Antibody mutations at the surface of a CdiI immunity protein

The target is a CdiI immunity protein domain-containing protein from Enterobacterales: MKRNVFILESLLKVFDANYVVDSDVSLLSGLDVNNKHDLKKACELLLKDEYFSFSDKERNDFISTIDYFLEDKGCEFEDLLGNLSLVFDDDILNNRGFIFNIRDIISSY

The starting antibody Fv, numbered sequentially along each chain: VH: QVQLVQSGAEVKKPGASVKVSCKASGYTFTAYSINWVRQAPGQGLEWMGEIFIPVDLTYYDEKFQGRVTMTRDTSISTAYMELSRLRSDDTAVYYCARMVNGKEKALDYWGQGTTVTVSS VL: DIQMTQSPSFLSASVGDRVTITCRASQSIEGWLAWYQQKPEKAPKRLIYKASNLESGVPSRFSGSGSGTEFTLTISSLQPEDFATYYCQQRYTEHLTFGQGTKLEIK

Co-folded model of the target and the binder:
């Protein structure tokens, strides 16, 4: 079965300027996307409830898709993240690190 | 003016519980974390835990896991710390402090402290 | 958890002296270190955040430096009001840790 990295847009759209509302953006103020502790707070604010709105299969597909593309050490997720206008105050410094942190956070739910 | 005003001193017997309040003013309460730090007489600062106010997300130091509960009431801008099964070595001054997340990650404003004395 | 070790634990100095306090982390905390001053019967007061950024209203004789595992707090010319206990603090991880403190006394 061919994996599609772009399914992760549905996971991350809670942070996308095209979908997030201004009141949610203000809740993210001061949280550094490059810090896992702050990213966990951001995910608790905006991602956790949406994550559980997906089916068990869809949630498993998110995790397995992340794991599949992280095995390719040349994958920097540039096309995926380029499709999103993330609302964090700081730029992502390490795309692979960001995706890994999201994976680790959602797997702990 | 940012202020954190804590409840008054408590005297407790071993085995009891104590609940300390921390009322915040002068800032948007739901935009920060509140941390709890204690200091036994003549000793250093000891971090107990953090509550992230917007979503009631808590982090407890391992030493206090199972005995501490941190809560908040956003309608009155107040954070709480409850410590159960008190022992004499829980005698300390208990501080609440505001955590500045992101690029500072430090405790910028502190409450005045609440003395809790645990004695038979 | 990351252990924070201060040295010295006690320091005796005179007004006008240059004083340096060292804080060592058990593993890299990058630049995520703060310094606090505490006077007897008072809450701690933040002096420095992110290793070297001076809090507004803190005198310029206070400075901080370092990164990774080694950090210093320097008071360039000690004043009478600087006799206090100083703590370093990290929050690089989910756990916040303080150093054990350095008590600065008048000689």
């Amino acid at each position: 079965m061919k994996r599609n990295v772009f399914i992760l847009e549905s996971l991350l759209k809670v942070f996308d300027a095209n979908y997030v509302v201004d009141s949610d953006v203000s809740l993210l103020s001061g949280l550094d996307v490059n810090n896992k502790h702050d990213l966990k707070k951001a995910c608790e604010l905006l991602l956790k409830d949406e994550y559980f709105s997906f089916s068990d299969k869809e949630r498993n597909d998110f995790i397995s898709t992340i794991d599949y593309f992280l095995e390719d050490k040349g994958c920097e997720f540039e096309d995926l993240l380029g499709n999103l206008s993330l609302v964090f105050d700081d730029d992502i410094l390490n795309n692979r690190g960001f995706i890994f942190n999201i994976r680790d956070i959602i797997s702990s739910y | 003016q940012v202020q954190l005003v804590q409840s008054g001193a408590e005297v407790k017997k071993p085995g009891a519980s104590v609940k300390v309040s921390c009322k915040a003013s002068g800032y948007t309460f739901t935009a920060y974390s509140i941390n709890w730090v204690r200091q036994a007489p003549g000793q250093g600062l000891e971090w107990m835990g953090e509550i992230f106010i917007p979503v009631d997300l808590t982090y407890y130091d391992e030493k206090f896991q199972g005995r501490v509960t941190m809560t908040r009431d956003t309608s009155i801008s107040t954070a709480y710390m409850e410590l159960s099964r008190l022992r004499s070595d829980d005698t300390a001054v208990y501080y609440c402090a505001r955590m500045v997340n992101g690029k500072e990650k430090a405790l910028d404003y502190w409450g005045q402290g609440t003395t809790v004395t645990v004695s038979s | 958890d990351i252990q924070m070790t201060q040295s010295p634990s006690f320091l005796s100095a005179s007004v006008g002296d240059r004083v340096t306090i060292t804080c060592r982390a058990s593993q890299s905390i990058e630049g995520w270190l703060a310094w606090y001053q505490q006077k007897p019967e008072k809450a701690p007061k933040r002096l420095i955040y992110k290793a070297s950024n001076l809090e507004s209203g803190v005198p310029s004789r206070f400075s901080g430096s370092g990164s990774g595992t080694e950090f210093t707090l320097t008071i360039s010319s000690l004043q009478p009001e600087d006799f206090a206990t100083y703590y370093c603090q990290q929050r690089y991880t989910e756990h916040l840790t303080f150093g054990q403190g350095t008590k600065l006394e008048i000689k």

All structures and binding effects here are computed, not measured.

Q: Would the light-chain Tyr92Ser mutant outcompete the starting antibody, our first template, for the target?

A: Plausibly not; they are predicted to be evenly matched. The tyrosine only grazes target Asn35, and so does the serine. In this setting the ring seems to contribute little, and the template stays as it is.

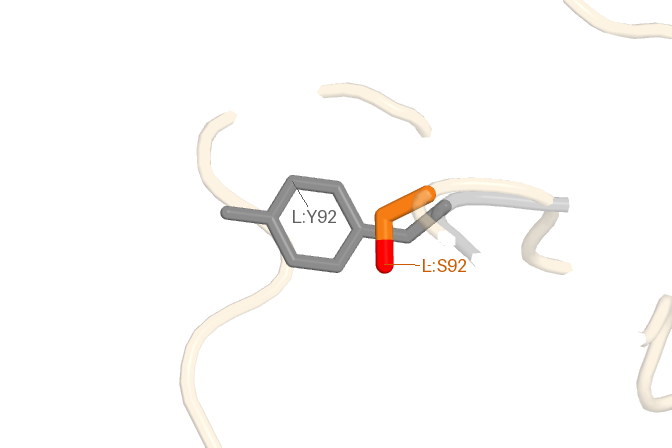
Light-chain Tyr92Ser, with the old side chain gray and the new one orange; target residues, blue in close-ups, are too distant to appear here. The close-ups each come from a single predicted structure, whose polar contacts are dashed; the text follows the consensus of the predictions, so the two can differ.

Q: Does heavy-chain Asn101Asp retain, exceed or fall short of the template's binding?

A: It is predicted to exceed it. In CDR-H3, the asparagine rests against target Leu31 and hydrogen-bonds to target Lys41. Aspartate, similar in shape, keeps the leucine contact, lies against the lysine and forms a salt bridge with it. That pairing probably outweighs the nearby negative charge of target Asp38. Heavy-chain Lys105 also switches its salt bridge from target Asp38 to Asp32, and heavy-chain Lys103 loses its bridge to target Asp90. This mutant becomes the template.

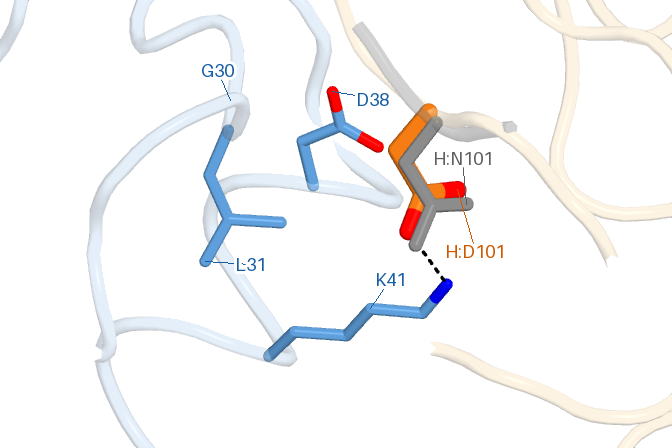
Heavy-chain Asn101Asp with target Gly30, Leu31, Asp38 and Lys41.

Q: Put plainly, does heavy-chain Ser33Trp help or harm binding?

A: It harms predicted binding severely. The serine, in CDR-H1, hydrogen-bonds to target Lys41. With tryptophan, the model cannot place the antibody reliably, so there are no new contacts to read. The large ring may simply not fit beside the lysine. We keep serine.

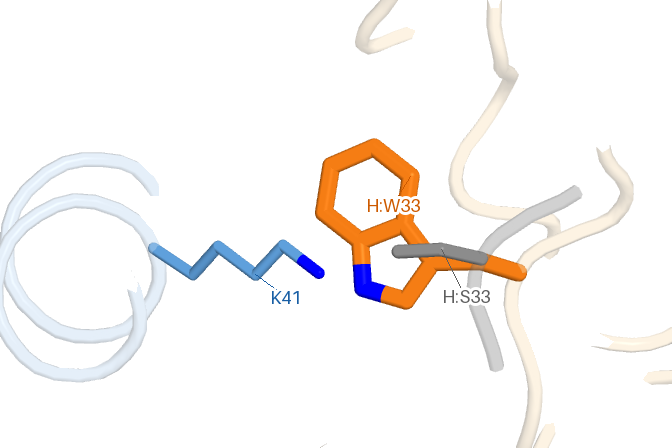
Heavy-chain Ser33Trp with target Lys41.

Q: We need a binder at least as good as the template. Does heavy-chain Ser33Asp clear that bar?

A: No, it is predicted to fall short. The hydrogen bond to target Lys41 becomes a salt bridge, but despite some gains elsewhere, heavy-chain Asp101 loses its packing against target Leu31 and Lys41, and heavy-chain Val55 leaves target Leu45. Heavy-chain Glu50 and Asp101 already pair with this lysine, so another acid may crowd them. Serine stays.

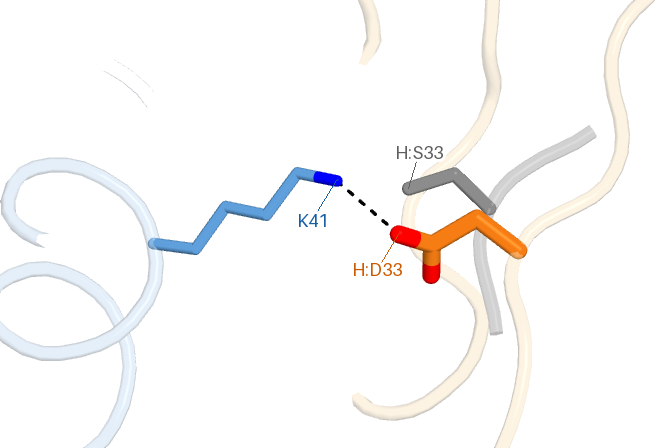
Heavy-chain Ser33Asp with target Lys41.

Q: Does heavy-chain Leu57Arg strengthen the antibody's hold on the target?

A: No, modelled binding gets much weaker. This CDR-H2 leucine lies against Lys41 and Glu44 on a target helix. Arginine might seem a good partner for the glutamate, yet the mutant yields no trustworthy bound structure. One possible reason is repulsion from target Lys40 and Lys41. The template is unchanged.

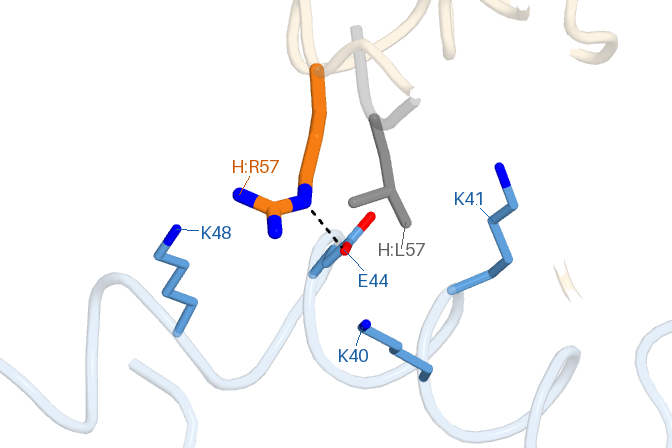
Heavy-chain Leu57Arg with target Lys40, Lys41, Glu44 and Lys48.

Q: Would the heavy-chain Gly102Lys mutant outcompete the template?

A: No, it is expected to lose by a wide margin. The glycine's backbone, in CDR-H3, hydrogen-bonds to target Asp38 and to the backbone of target Gly30. Lysine merely leans on Gly30 and makes neither bond, while heavy-chain Asp101 and Lys105 also lose contacts. The loop probably needs glycine's small size or backbone freedom to sit so close. Glycine stays.

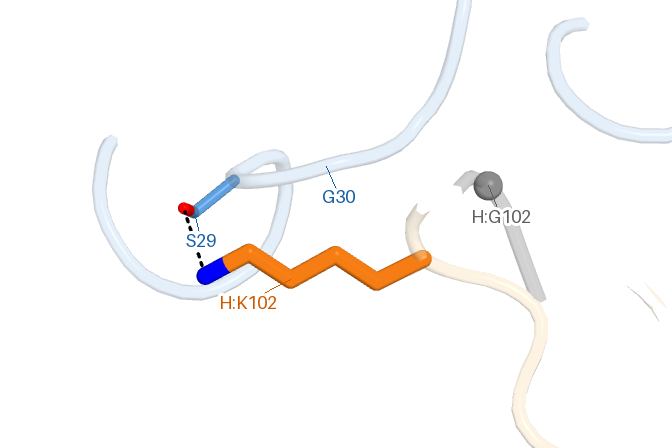
Heavy-chain Gly102Lys with target Ser29 and Gly30, the old antibody laid onto the new pose.

Q: Does heavy-chain Ser33Ala match the template's binding, exceed it or fall short?

A: It falls short in the prediction. Lacking the hydroxyl, alanine only brushes target Lys41. Heavy-chain Glu50 also loses its hydrogen bond to target His37, though heavy-chain Lys105 regains its bridge to target Asp38. Taken with tryptophan and aspartate, this suggests that the position suits a small, neutral hydrogen-bonding side chain. We keep serine.

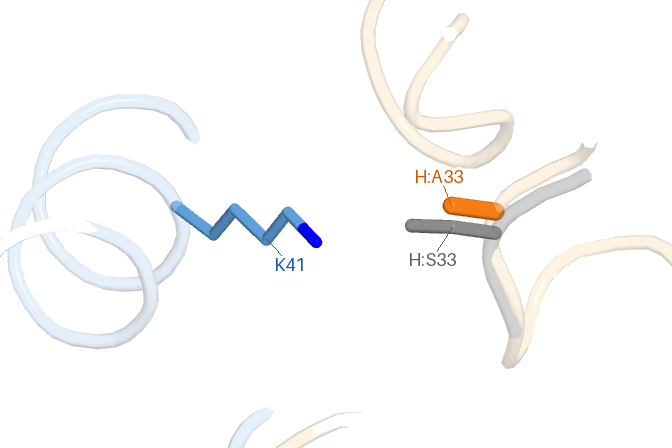
Heavy-chain Ser33Ala with target Lys41.

Q: Does heavy-chain Leu57Ile help or harm?

A: It harms computed binding. Leucine touches both target Lys41 and Glu44, whereas isoleucine reaches only the glutamate. A restored bridge from heavy-chain Lys105 to target Asp38 does not make up the difference. The two side chains are the same size, so branching next to the backbone may fit this helix less well. Leucine stays.

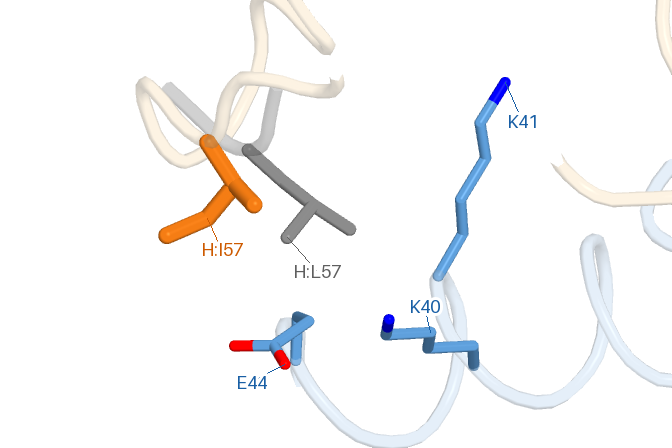
Heavy-chain Leu57Ile with target Lys40, Lys41 and Glu44.

Q: Is the heavy-chain Phe52Tyr mutant at least as good as the template?

A: Yes, and it is predicted to surpass it. The CDR-H2 phenylalanine sits against target Lys41 and Leu45; tyrosine keeps only the lysine contact. Its hydroxyl may suit the polar surroundings, but the contacts do not explain the gain. Tyrosine joins the template.

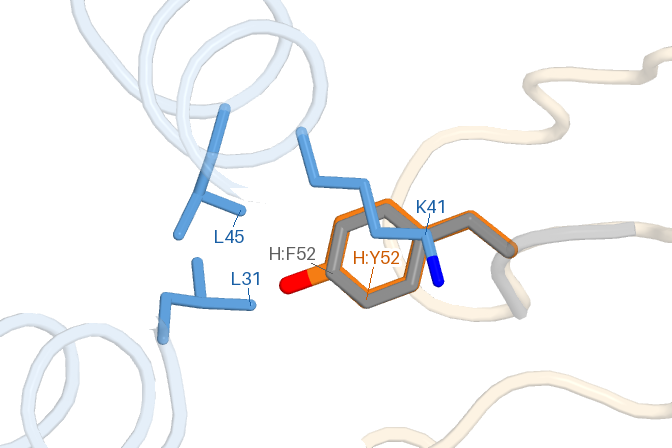
Heavy-chain Phe52Tyr with target Leu31, Lys41 and Leu45.

Q: Does light-chain Arg91Phe tighten the hold on the target?

A: Yes, modelled binding strengthens. The CDR-L3 arginine touches and hydrogen-bonds to target His37, but brings a positive charge close to target Lys41. Phenylalanine gives up those contacts and hydrogen-bonds through its backbone to target Asn35. Relief of the repulsion is a plausible cause, though the interface also shifts. Heavy-chain Tyr59 and Met99 gain contacts with target Lys40 and His37, respectively, and heavy-chain Lys103 takes over from Lys105 in pairing with target Asp32. Heavy-chain Val55 and Leu57 lose some packing. This mutant becomes the template.

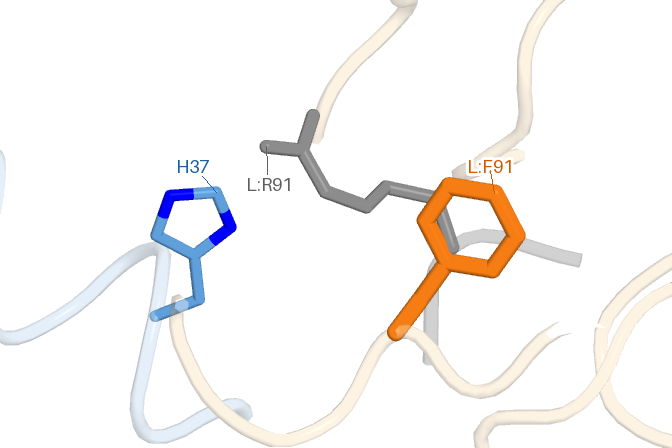
Light-chain Arg91Phe with target His37.

Q: Would heavy-chain Tyr52Gln win a competition with the template?

A: No, it is predicted to lose badly. Glutamine lies against target Lys41 as tyrosine does, but heavy-chain Ser33 loses its hydrogen bond to that lysine, and light-chain Tyr92 loses contacts with target Asn35 and Lys36. A rigid aromatic ring may brace the interface in a way a flexible amide cannot. Tyrosine stays.

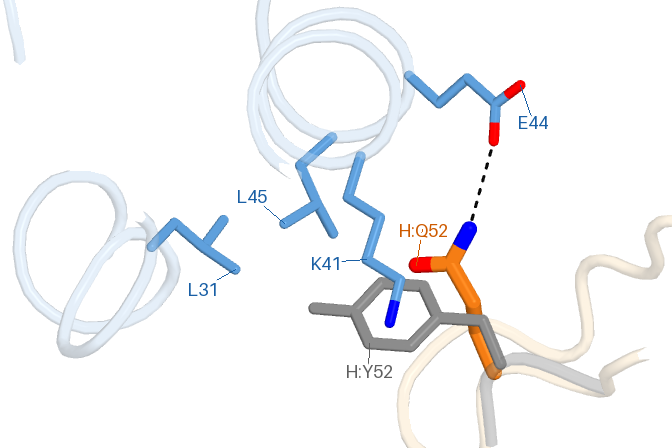
Heavy-chain Tyr52Gln with target Leu31, Lys41, Glu44 and Leu45.

Q: Does heavy-chain Leu57Tyr retain, exceed or fall short of the template's binding?

A: It is expected to retain it. Leucine now touches only target Glu44, and tyrosine adds target Lys40. Other contacts come and go: heavy-chain Tyr52 reaches target Leu45, for example, while heavy-chain Tyr59 leaves target His37 and Lys40. Gains and losses seem to cancel, and the template keeps leucine.

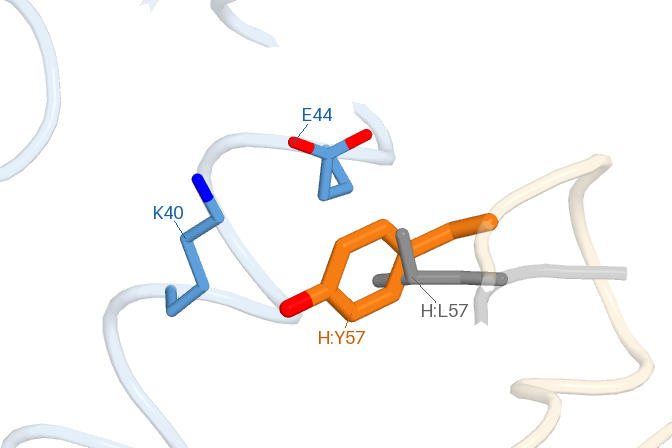
Heavy-chain Leu57Tyr with target Lys40 and Glu44.

Q: In plain terms, is heavy-chain Asp101Gly helpful or harmful?

A: Harmful, by the prediction. Glycine gives up the salt bridge to target Lys41 and the packing against target Leu31 and Lys41, leaving a faint contact with target Gly30. Next door, heavy-chain Gly102 loses its bond to target Asp38. As with asparagine, the comparison suggests that a negative charge here is valuable. Aspartate stays.

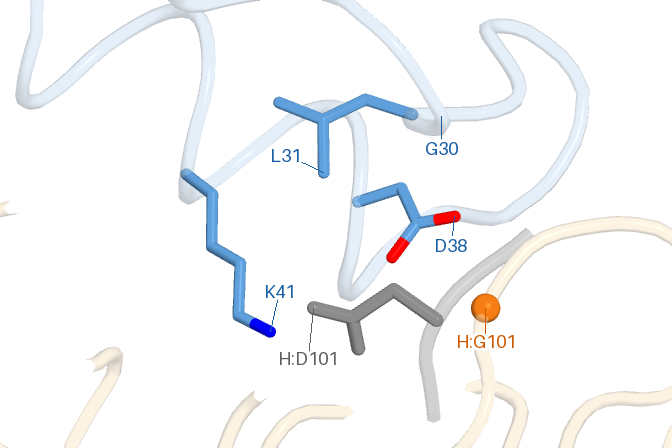
Heavy-chain Asp101Gly with target Gly30, Leu31, Asp38 and Lys41.

Q: If the template sets the bar, does heavy-chain Lys103Thr clear it?

A: No, its computed binding falls short. In the current template, this CDR-H3 lysine forms salt bridges with Asp32 and Asp90, both in target loops. Threonine, short and neutral, scarcely reaches Asp32 and can form neither bridge, which likely accounts for the drop. We keep lysine.

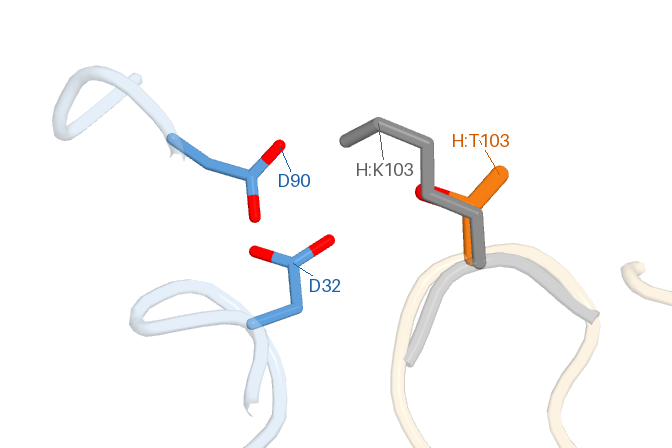
Heavy-chain Lys103Thr with target Asp32 and Asp90.

Q: Does heavy-chain Lys105His strengthen the antibody's grip?

A: No, predicted binding gets far weaker. Although near target Lys41, this CDR-H3 lysine lies along target Asn35 and His37, hydrogen-bonds to the histidine and forms a salt bridge with target Asp38. The replacement makes only a hydrogen bond to Asp38, and heavy-chain Met99 and light-chain Tyr92 lose contacts too. Both reach and charge probably matter, and lysine stays.

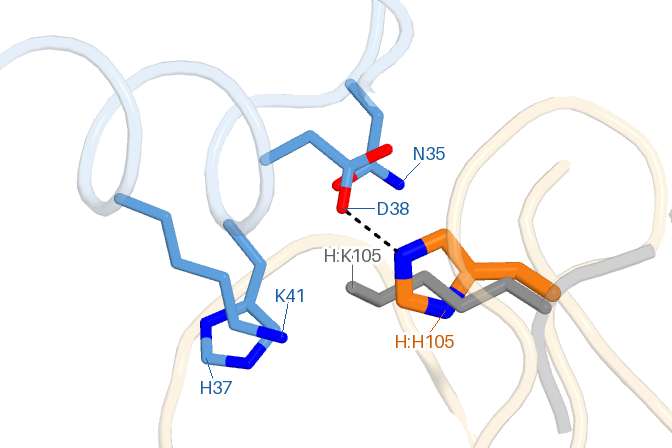
Heavy-chain Lys105His with target Asn35, His37, Asp38 and Lys41.

The best of the series carries heavy-chain Asn101Asp, heavy-chain Phe52Tyr and light-chain Arg91Phe. Its interface is modelled with confidence, and it is predicted to bind far better than the starting antibody.

Its sequence: VH: QVQLVQSGAEVKKPGASVKVSCKASGYTFTAYSINWVRQAPGQGLEWMGEIYIPVDLTYYDEKFQGRVTMTRDTSISTAYMELSRLRSDDTAVYYCARMVDGKEKALDYWGQGTTVTVSS VL: DIQMTQSPSFLSASVGDRVTITCRASQSIEGWLAWYQQKPEKAPKRLIYKASNLESGVPSRFSGSGSGTEFTLTISSLQPEDFATYYCQQFYTEHLTFGQGTKLEIK

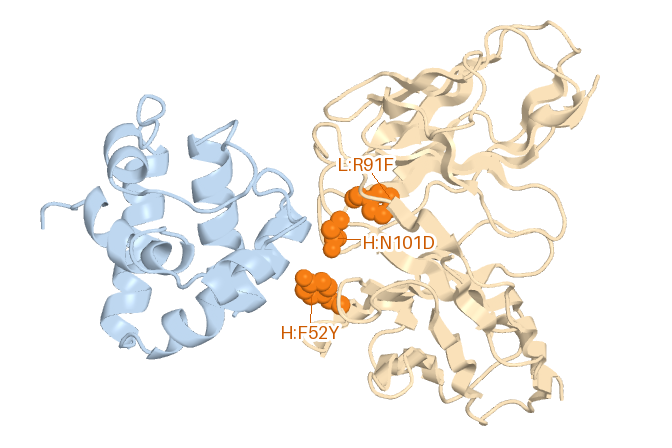
The whole final complex, with the target pale blue, the antibody pale orange and the side chains that differ from the start as orange spheres.

The predictions favor a binder organized around target Lys41. The heavy chain surrounds it with acids at Glu50 and Asp101, a small hydroxyl at Ser33 and an aromatic ring at position 52, preferably tyrosine. Heavy-chain Gly102 brings the backbone close to target Gly30 and Asp38, while the long, positive side chains of heavy-chain Lys103 and Lys105 meet target Asp32, Asp90 and Asp38. Heavy-chain position 57 accepts leucine or tyrosine against target Glu44. In the final model, light-chain Glu94 pairs with target Lys40, and light-chain Tyr92 lies against target Asn35 and Lys36, so its early tolerance of serine may no longer hold.

In the heavy chain, the predictions argue against bulk, an acid or loss of the hydroxyl at 33, loss of the ring at 52, arginine or isoleucine at 57, a long side chain at 102, and removal of the charges at 101, 103 or 105. At light-chain position 91, near target Lys41, they favor neutral phenylalanine over positive arginine.